# Fitting a minibinder to a bacterial ACT domain protein

The target here is a bacterial ACT domain-containing protein, and the binder is a 63-residue miniprotein.

Target sequence: MNTAYQLTIPVENQPGRLAEVSGILAKEKFNIRAITISSFGSSGFLNIMVDDPKLAHKVLEKEGIKTQLKEVIAVIIDDRPGGMDKLIQYLANEKINIENAYGFVLESHKTAVIVLDVSHIDATRRILEEKGFKTLGTESLATIEPFHYLKY

Starting design: SERAERLIAELERGGARVWVLPQQKKLFVNMPIRKAEALAELHEELAEEYYREGYVVTLGIYS

Co-folded model of the target and the binder:
Amino acid sequence: MNTAYQLTIPVENQPGRLAEVSGILAKEKFNIRAITISSFGSSGFLNIMVDDPKLAHKVLEKEGIKTQLKEVIAVIIDDRPGGMDKLIQYLANEKINIENAYGFVLESHKTAVIVLDVSHIDATRRILEEKGFKTLGTESLATIEPFHYLKY
Amino acid sequence: SERAERLIAELERGGARVWVLPQQKKLFVNMPIRKAEALAELHEELAEEYYREGYVVTLGIYS
């Protein structure tokens, strides 16, 4: 199953929210892969990619932090200059609304992953499959080593 | 603009990735956590320019 999830948390008028959430996740030993902050006016969302998003969602809700467990698409692409931009621009030209996009390298100069938070998951998956892109699920993302120096 | 293009080039030289979606009025700036302090001022300058044009600006930091 190639389903990936992120946590989405509103941050309206709560400037300490990031520190609060990251502290809880660190105390509970979650591996935070990425954090994004989307801002529009005085409102915004904190988006967090972790190794176990379903458990993290439960933990954060238990702490009283309203959290959305949101499906995203993690796409494998070549790690070439402009490769991620070309995919993002292509999806936008196909009228796919992109709420969030972020990427990281799996293998330098060979493969990278772009994470897409889109309004129409099923339509986006069909476009990507038609073009021959491959996707990753949360478990595969969780196994990516965040600190290269520890792998010896 | 030329200033925005220079800021994007500087961010990318510093290790960030930048995506601009003019039709959706979105700017995405992604950087590894080890670069975040060094690139913060450039990101803030770029974000301010795009905020004035009505963009949603997203900063992503990854480990």
């Amino acid at each position: 199953m190639n389903t990936a999830y992120q946590l989405t948390i509103p941050v309206e008028n709560q400037p300490g929210r990031l520190a609060e959430v990251s502290g809880i996740l660190a105390k509970e030993k979650f591996n935070i892969r990425a954090i994004t902050i989307s801002s529009f006016g005085s409102s915004g969302f904190l988006n967090i990619m972790v190794d176990d998003p379903k458990l993290a969602h439960k933990v954060l809700e238990k702490e009283g932090i309203k959290t959305q467990l949101k499906e995203v698409i993690a796409v494998i692409i070549d790690d070439r200059p402009g490769g991620m931009d070309k995919l993002i621009q292509y999806l936008a030209n196909e009228k796919i609304n992109i709420e969030n996009a972020y990427g990281f390298v799996l293998e330098s100069h060979k493969t990278a992953v772009i994470v897409l938070d889109v309004s129409h998951i099923d339509a986006t998956r069909r476009i990507l499959e038609e073009k021959g892109f491959k996707t990753l699920g949360t478990e595969s993302l969780a196994t990516i080593e965040p600190f290269h120096y520890l792998k010896y | 603009s030329e200033r925005a293009e220079r800021l994007i080039a500087e961010l990318e030289r510093g290790g960030a990735r930048v995506w601009v979606l003019p039709q959706q009025k979105k700017l995405f700036v992604n950087m590894p956590i080890r670069k975040a302090e060094a690139l913060a001022e450039l990101h803030e300058e770029l974000a301010e320019e795009y905020y004035r044009e009505g963009y949603v600006v997203t900063l992503g930091i990854y480990s």

All the structures and binding effects below come from computational prediction, and none is a laboratory measurement.

The starting design meets the target mainly through three strands. The first lies against the target helix carrying M84, D85 and I88. The second crosses target residues 97 to 103, and the third pairs backbone to backbone with the target strand containing I35 and I37. Each variant is compared with the parent sequence, meaning the best design up to that point.

## The second helix and first strand

What does R34E do? Binder R34 sits in the second helix and has no steady contact with the target.

Prediction: The change is predicted to be tolerated, with about the same affinity, and the parent sequence stays. E34 finds no steady partner either, which probably explains why reversing the charge matters so little.

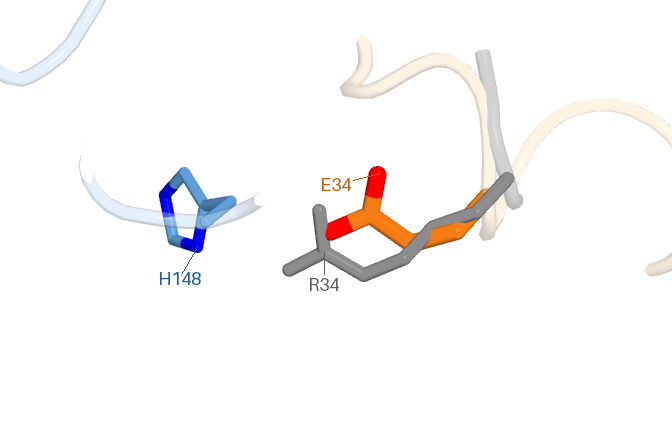
R34E near target H148, with the old side chain gray, the new one orange and target residues blue. Only one of the repeated predictions is pictured each time, with dashes for its possible hydrogen bonds; a bond that most other predictions lack is treated as absent in the text.

How does R17F fare? In the binder's first strand, R17 forms a salt bridge with target D79 and rests against target M84.

Prediction: Predicted affinity increases, and R17F enters the parent sequence. The salt bridge goes, but the ring settles among target P81, G103, F104, V105, A112 and I114, while binder W19 gains contact with target A101 and I114. Covering this largely nonpolar patch seems worth more than the ion pair.

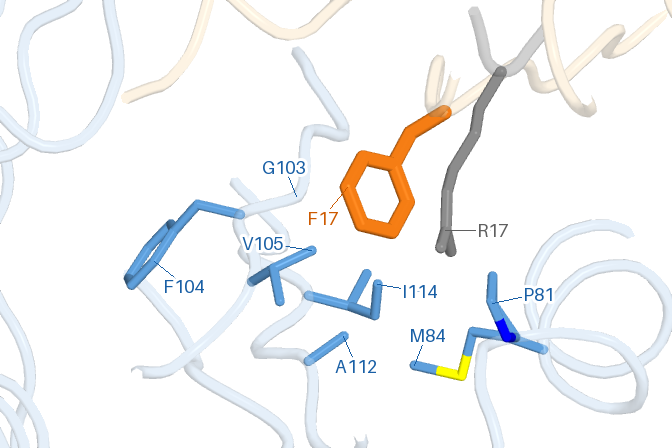
R17F with target P81, M84, G103, F104, V105, A112 and I114.

## The loop and the second and third strands

What happens with Q24Y? From the loop after the binder's first strand, Q24 touches target A92 and hydrogen bonds to the backbone of target I96 and I98.

Prediction: The change is computed to be strongly unfavorable. Y24 lies against target A92 and N97 and keeps the bond to I96, but loses the one to I98. Binder F17 also gives up part of its patch. A bulky ring probably cannot reproduce the geometry of glutamine's amide.

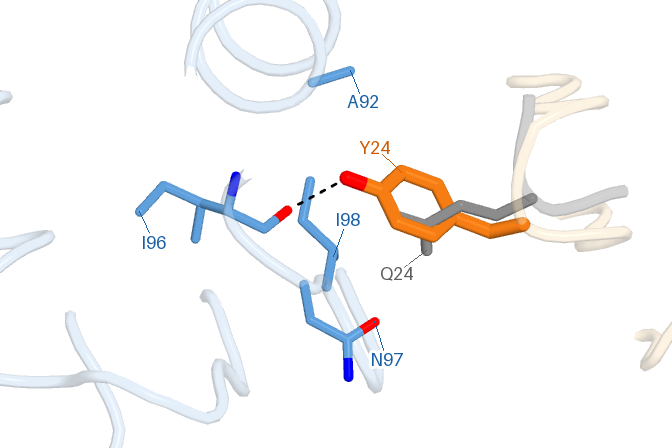
Q24Y with target A92, I96, N97 and I98.

What about F28W/N30E, in the binder's second strand? F28 lies across target I98, E99, N100 and A101. N30 rests on target Y102 and hydrogen bonds to the backbone of target G103.

Prediction: Predicted affinity is far lower, and the binder cannot be placed reliably. The larger ring may crowd the interface, or the carboxylate may be a poor substitute for an amide, but the two effects cannot be separated.

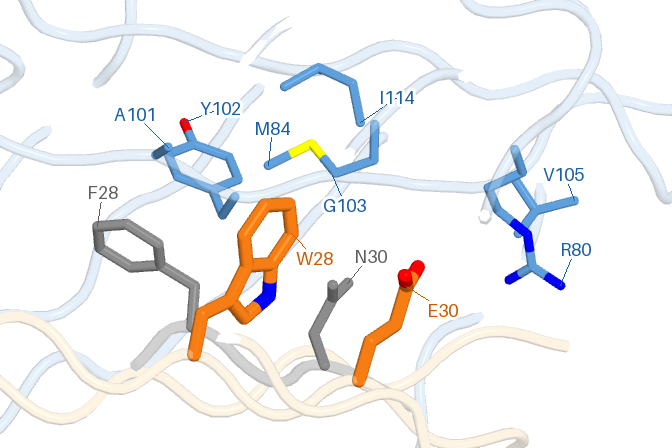
F28W/N30E with target residues including A101, Y102, G103 and V105.

How does N30R/Y62W turn out? Binder N30 contacts target Y102 and G103, while Y62, in the third strand, leans on target A34, G103, F104 and V105.

Prediction: The pair is expected to hurt badly and yields no trustworthy binding arrangement. Both replacements are larger, so crowding is plausible. Position 30 changes here and in the previous variant, but never alone, so it cannot be singled out.

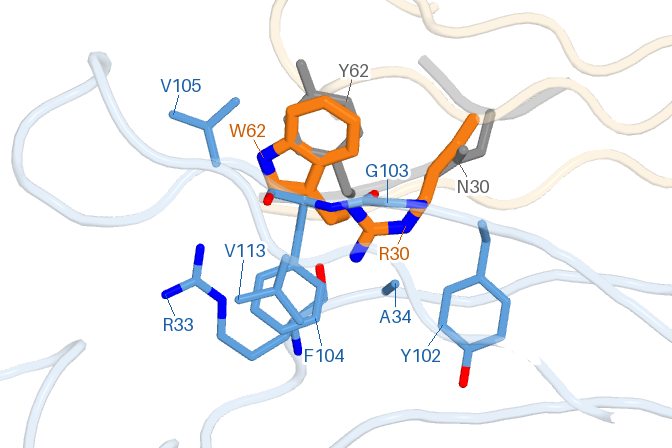
N30R/Y62W laid onto the parent's pose, with target A34, Y102, G103, F104 and V105.

What follows from I61T/S63H? Binder I61 pairs its backbone with target I35, and the terminal S63 hydrogen bonds to target I32 and R33.

Prediction: This variant is predicted to be severely damaging, and its placement on the target is uncertain. Threonine may support the strand less well than nonpolar isoleucine, or histidine may not fit where serine does.

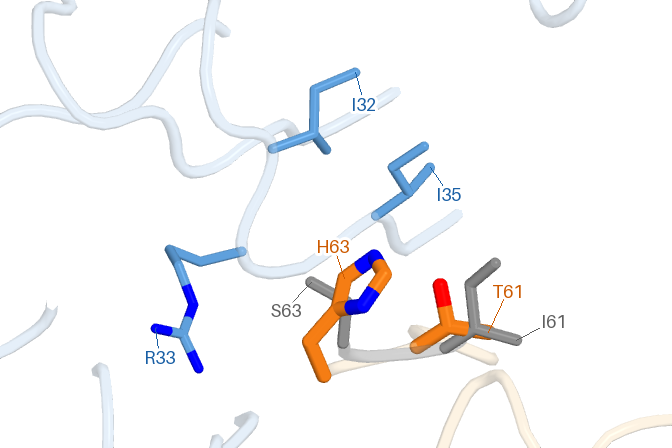
I61T/S63H laid onto the parent's pose, with target I32, R33 and I35.

## Around the first strand

What does W19F do? Binder W19 hydrogen bonds to target D85 and packs against it, along with target I88, A101, Y102 and I114.

Prediction: The change is computed to be favorable and is carried forward. F19 lets go of D85, keeps the other partners and adds target M84, which binder F17 now touches too. The smaller, wholly nonpolar ring may fit this hydrophobic surface more comfortably.

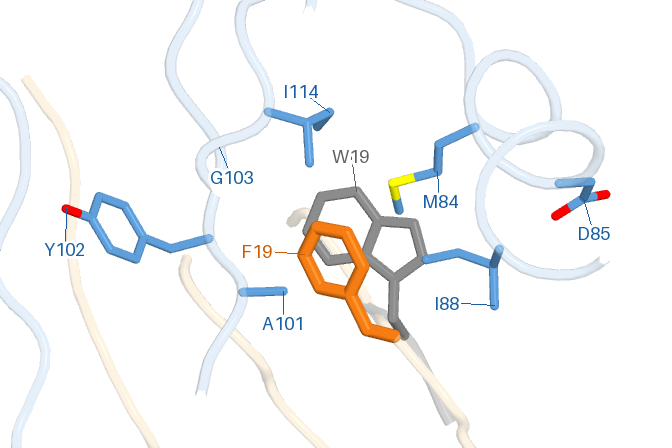
W19F with target M84, D85, I88, A101, Y102 and I114.

And L21I/L59S? Binder L21 touches target I98, while L59, in the third strand, pairs its backbone with target I37.

Prediction: Predicted affinity is higher, and both changes join the parent sequence. I21 reaches target I88 as well as I98, and S59 preserves the strand pairing. Binder G15 gains a backbone hydrogen bond to target R80 and binder Q23 meets target A92, although both phenylalanines leave M84 and binder E12 nears the like-charged target D85. Better packing at position 21 is a plausible cause, but neither change is tested alone.

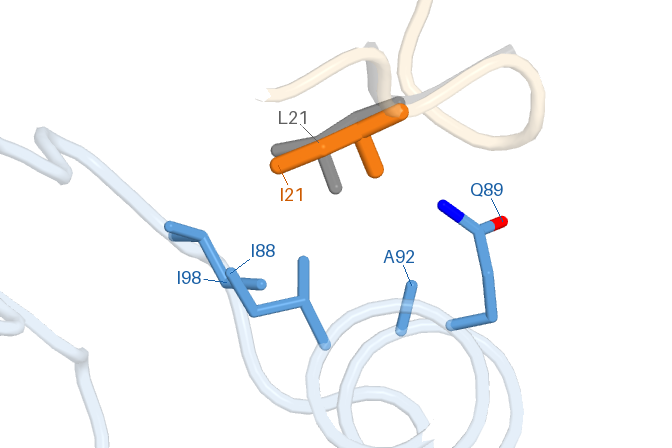
L21I with target I88, Q89, A92 and I98.

What does F19W do in this new setting? Binder F19 now sits against target I88, A101, Y102 and I114.

Prediction: Predicted affinity decreases sharply. Tryptophan keeps all those partners and regains its hydrogen bond and packing with target D85, so the contacts alone do not explain the drop. Both comparisons favor phenylalanine, suggesting that fit matters more here than an extra polar bond.

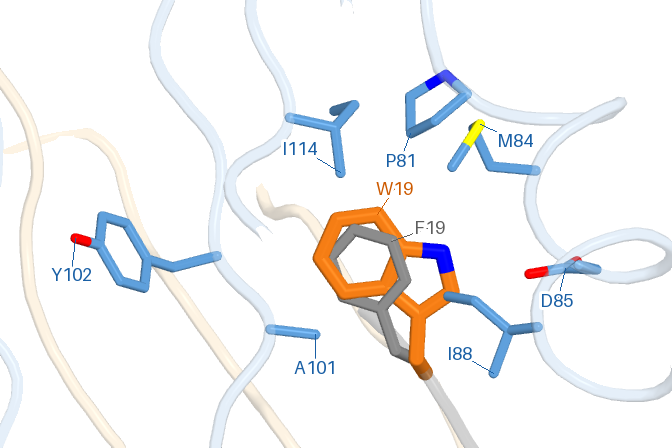
F19W with target M84, D85, I88, A101, Y102 and I114.

How does A16R/F17K compare? The binder's loop residue A16 only grazes target R80, while F17 contacts target R80, G103, F104, V105, A112 and I114.

Prediction: The pair is computed to be highly unfavorable. Neither new residue holds a steady contact, and the binder shifts. Losing the ring is a likely cause, consistent with R17F, though added positive charge near target R80 could contribute.

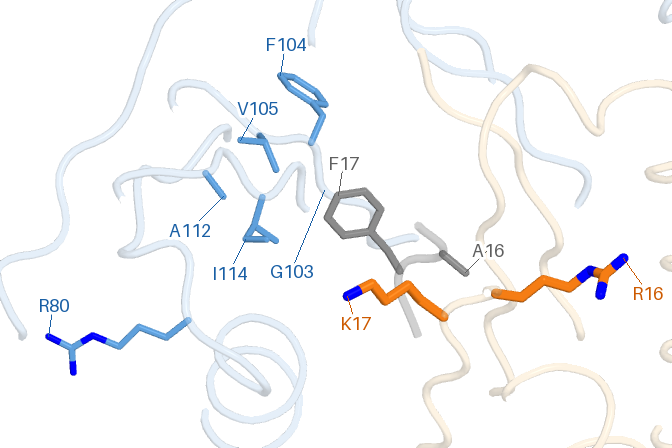
A16R/F17K with target R80, G103, F104, V105, A112 and I114.

## The loop and the strand edges

What comes of Q24L? The binder's Q24 hydrogen bonds to the backbone of target I96 and I98.

Prediction: Leucine is expected to hurt considerably. It touches target I98 but makes neither bond, and neighboring binder Q23 loses its hydrogen bond to target N93. The exposed target backbone appears to need a polar partner.

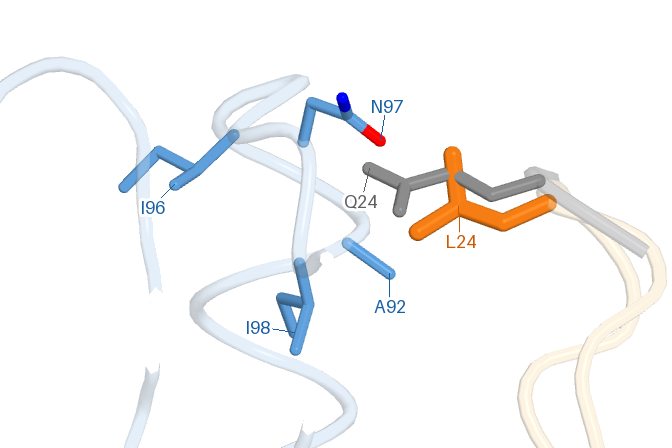
Q24L with target A92, I96, N97 and I98.

What is the effect of I61E? The contact that binder I61 makes with target I35 runs through the backbone.

Prediction: Predicted affinity falls steeply, and no dependable complex emerges. This isolated change shows that the side chain matters to the prediction even where the contact is through backbone. Isoleucine favors strands and may help pack this one in place, a job that polar residues such as glutamate or threonine would do less well.

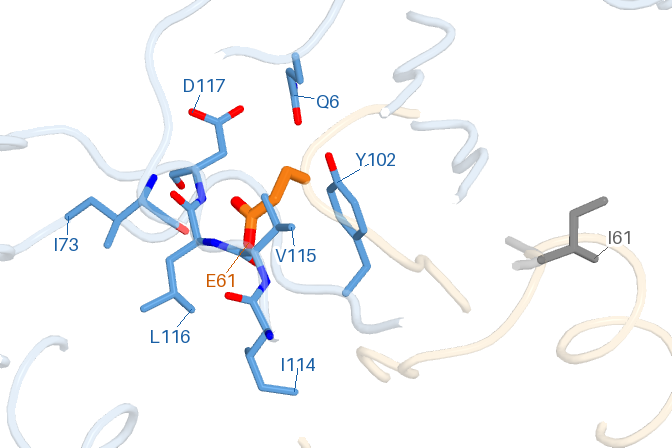
I61E laid onto the parent's pose, with target residues including Y102, I114, L116 and D117.

How does V20S fare? In the binder's first strand, V20 uses its backbone to hydrogen bond with target Q89.

Prediction: The change is predicted to be very damaging. S20 loses that bond and only brushes target I88, while binder Q23 lets go of target A92 and N93. Valine's branched side chain may steady the strand and the loop that follows.

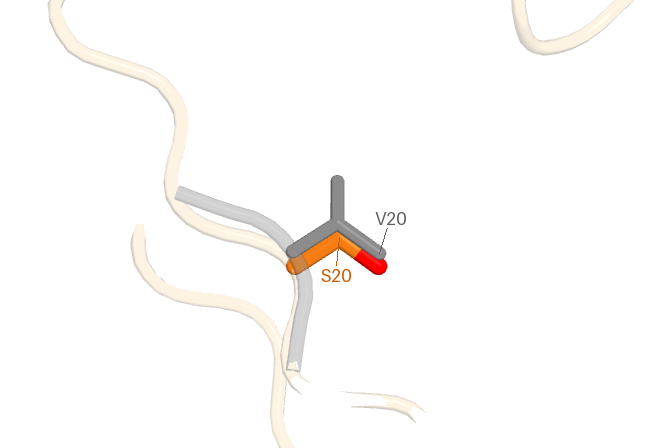
V20S, with no target residue close enough to be drawn.

What about P22R? Binder P22, in the loop, has only a glancing contact with target Q89.

Prediction: Predicted affinity is much lower. R22 also just skims Q89, so direct contacts explain little, though the contacts of binder G15 with target R80 and binder Q23 with target A92 disappear. Proline's rigidity may be what shapes this turn.

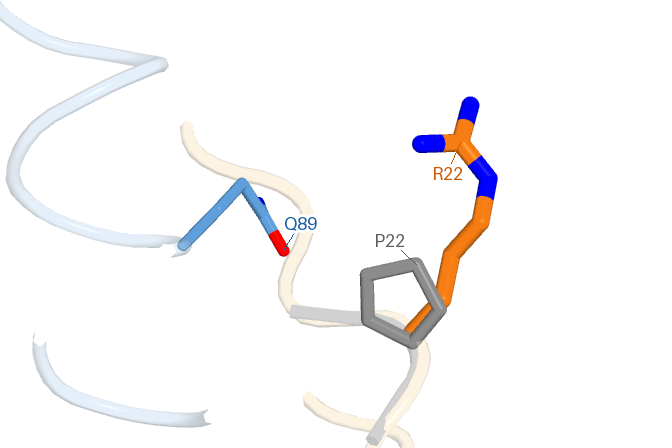
P22R beside target Q89.

What happens with T58Y/S63N? In the binder's third strand, T58 lightly touches target T36, I37, S38 and N100. At the chain's end, S63 hydrogen bonds to the backbone of target I32 and R33.

Prediction: Together they are computed to be strongly unfavorable. Y58 rests on target S38, but N63 loses the terminal hydrogen bonds, and the binder moves. Either larger side chain could be pushing the strand out of place.

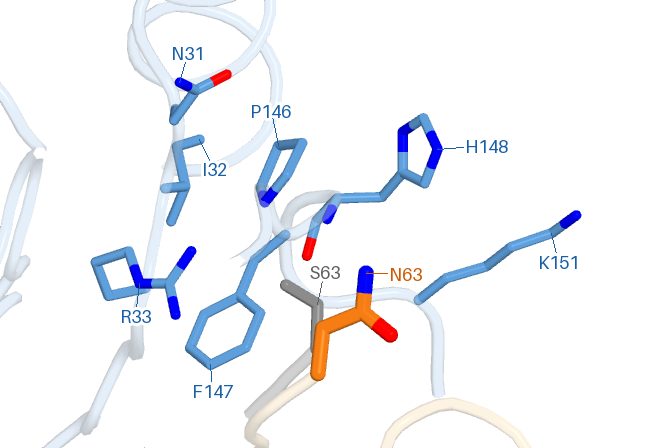
S63N with target residues including N31, I32, R33 and H148.

What does G60A do? Binder G60, midway along the third strand, makes only faint contact with target I35 and T36.

Prediction: Predicted affinity decreases markedly. The new methyl group presses on target T36, while the hydrogen bonds from binder G15 to target R80 and from binder Q23 to target N93 disappear. There may be too little room here for any side chain.

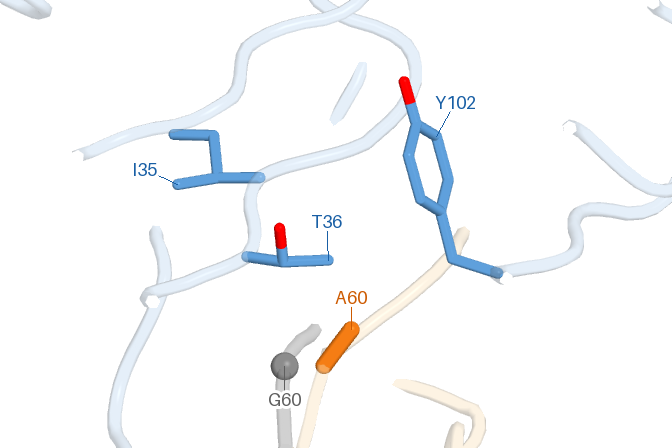
G60A with target I35, T36 and Y102.

How does Q24E compare? It puts a similarly shaped carboxylate in place of the binder amide that bonds to the backbone of target I96 and I98.

Prediction: The change is expected to hurt greatly. E24 touches target N97 and keeps a bond to I98, but loses the one to I96. The binder shifts, and its I21 leaves target I88 and I98. Charged glutamate's side chain cannot donate hydrogen bonds, and like tyrosine and leucine it seems unable to satisfy both backbone partners.

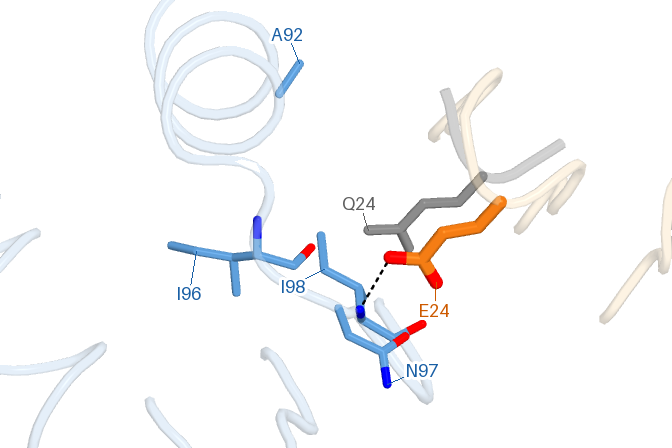
Q24E with target A92, I96, N97 and I98.

## The whole interface

The best design carries R17F/W19F/L21I/L59S. Its predicted affinity is far higher than that of the starting design, and its interface is modelled with confidence.

Final design: SERAERLIAELERGGAFVFVIPQQKKLFVNMPIRKAEALAELHEELAEEYYREGYVVTSGIYS

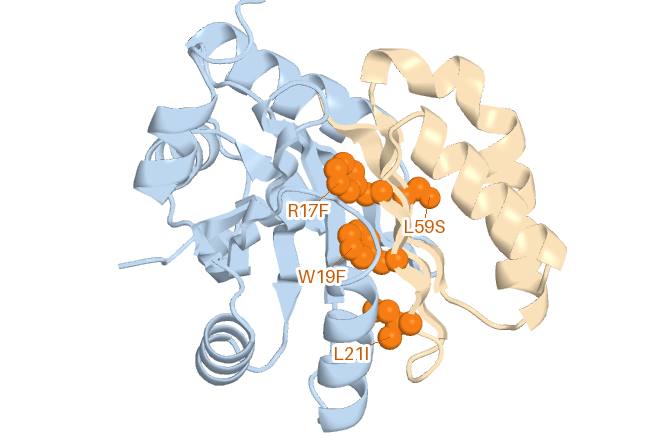
The final complex, with the target pale blue, the binder pale orange and the side chains that differ from the start shown as orange spheres.

## What this target wants

The predictions favor nonpolar packing from the binder's first strand: phenylalanine at 17 against target V105, A112 and I114, and phenylalanine at 19 between target I88 and Y102. Isoleucine at 21 extends this packing to target I98, although its predicted benefit is seen only together with S59.

In the binder's loop, they favor glutamine at 24, whose amide meets the backbone of target I96 and I98, with V20 and P22 probably setting up the turn. Along the third strand, they favor intact pairing with target R33, I35 and I37, with glycine at binder position 60 and isoleucine at 61. Binder F28, N30, Y62 and S63 also carry the interface and look worth keeping, though each is changed only as part of a pair.

The models argue against charge at binder positions 17, 24 and 61, tryptophan at 19, and added bulk along the paired strand. They also advise caution with residues that have little direct contact, since binder P22 and G60 are both predicted to be costly to replace.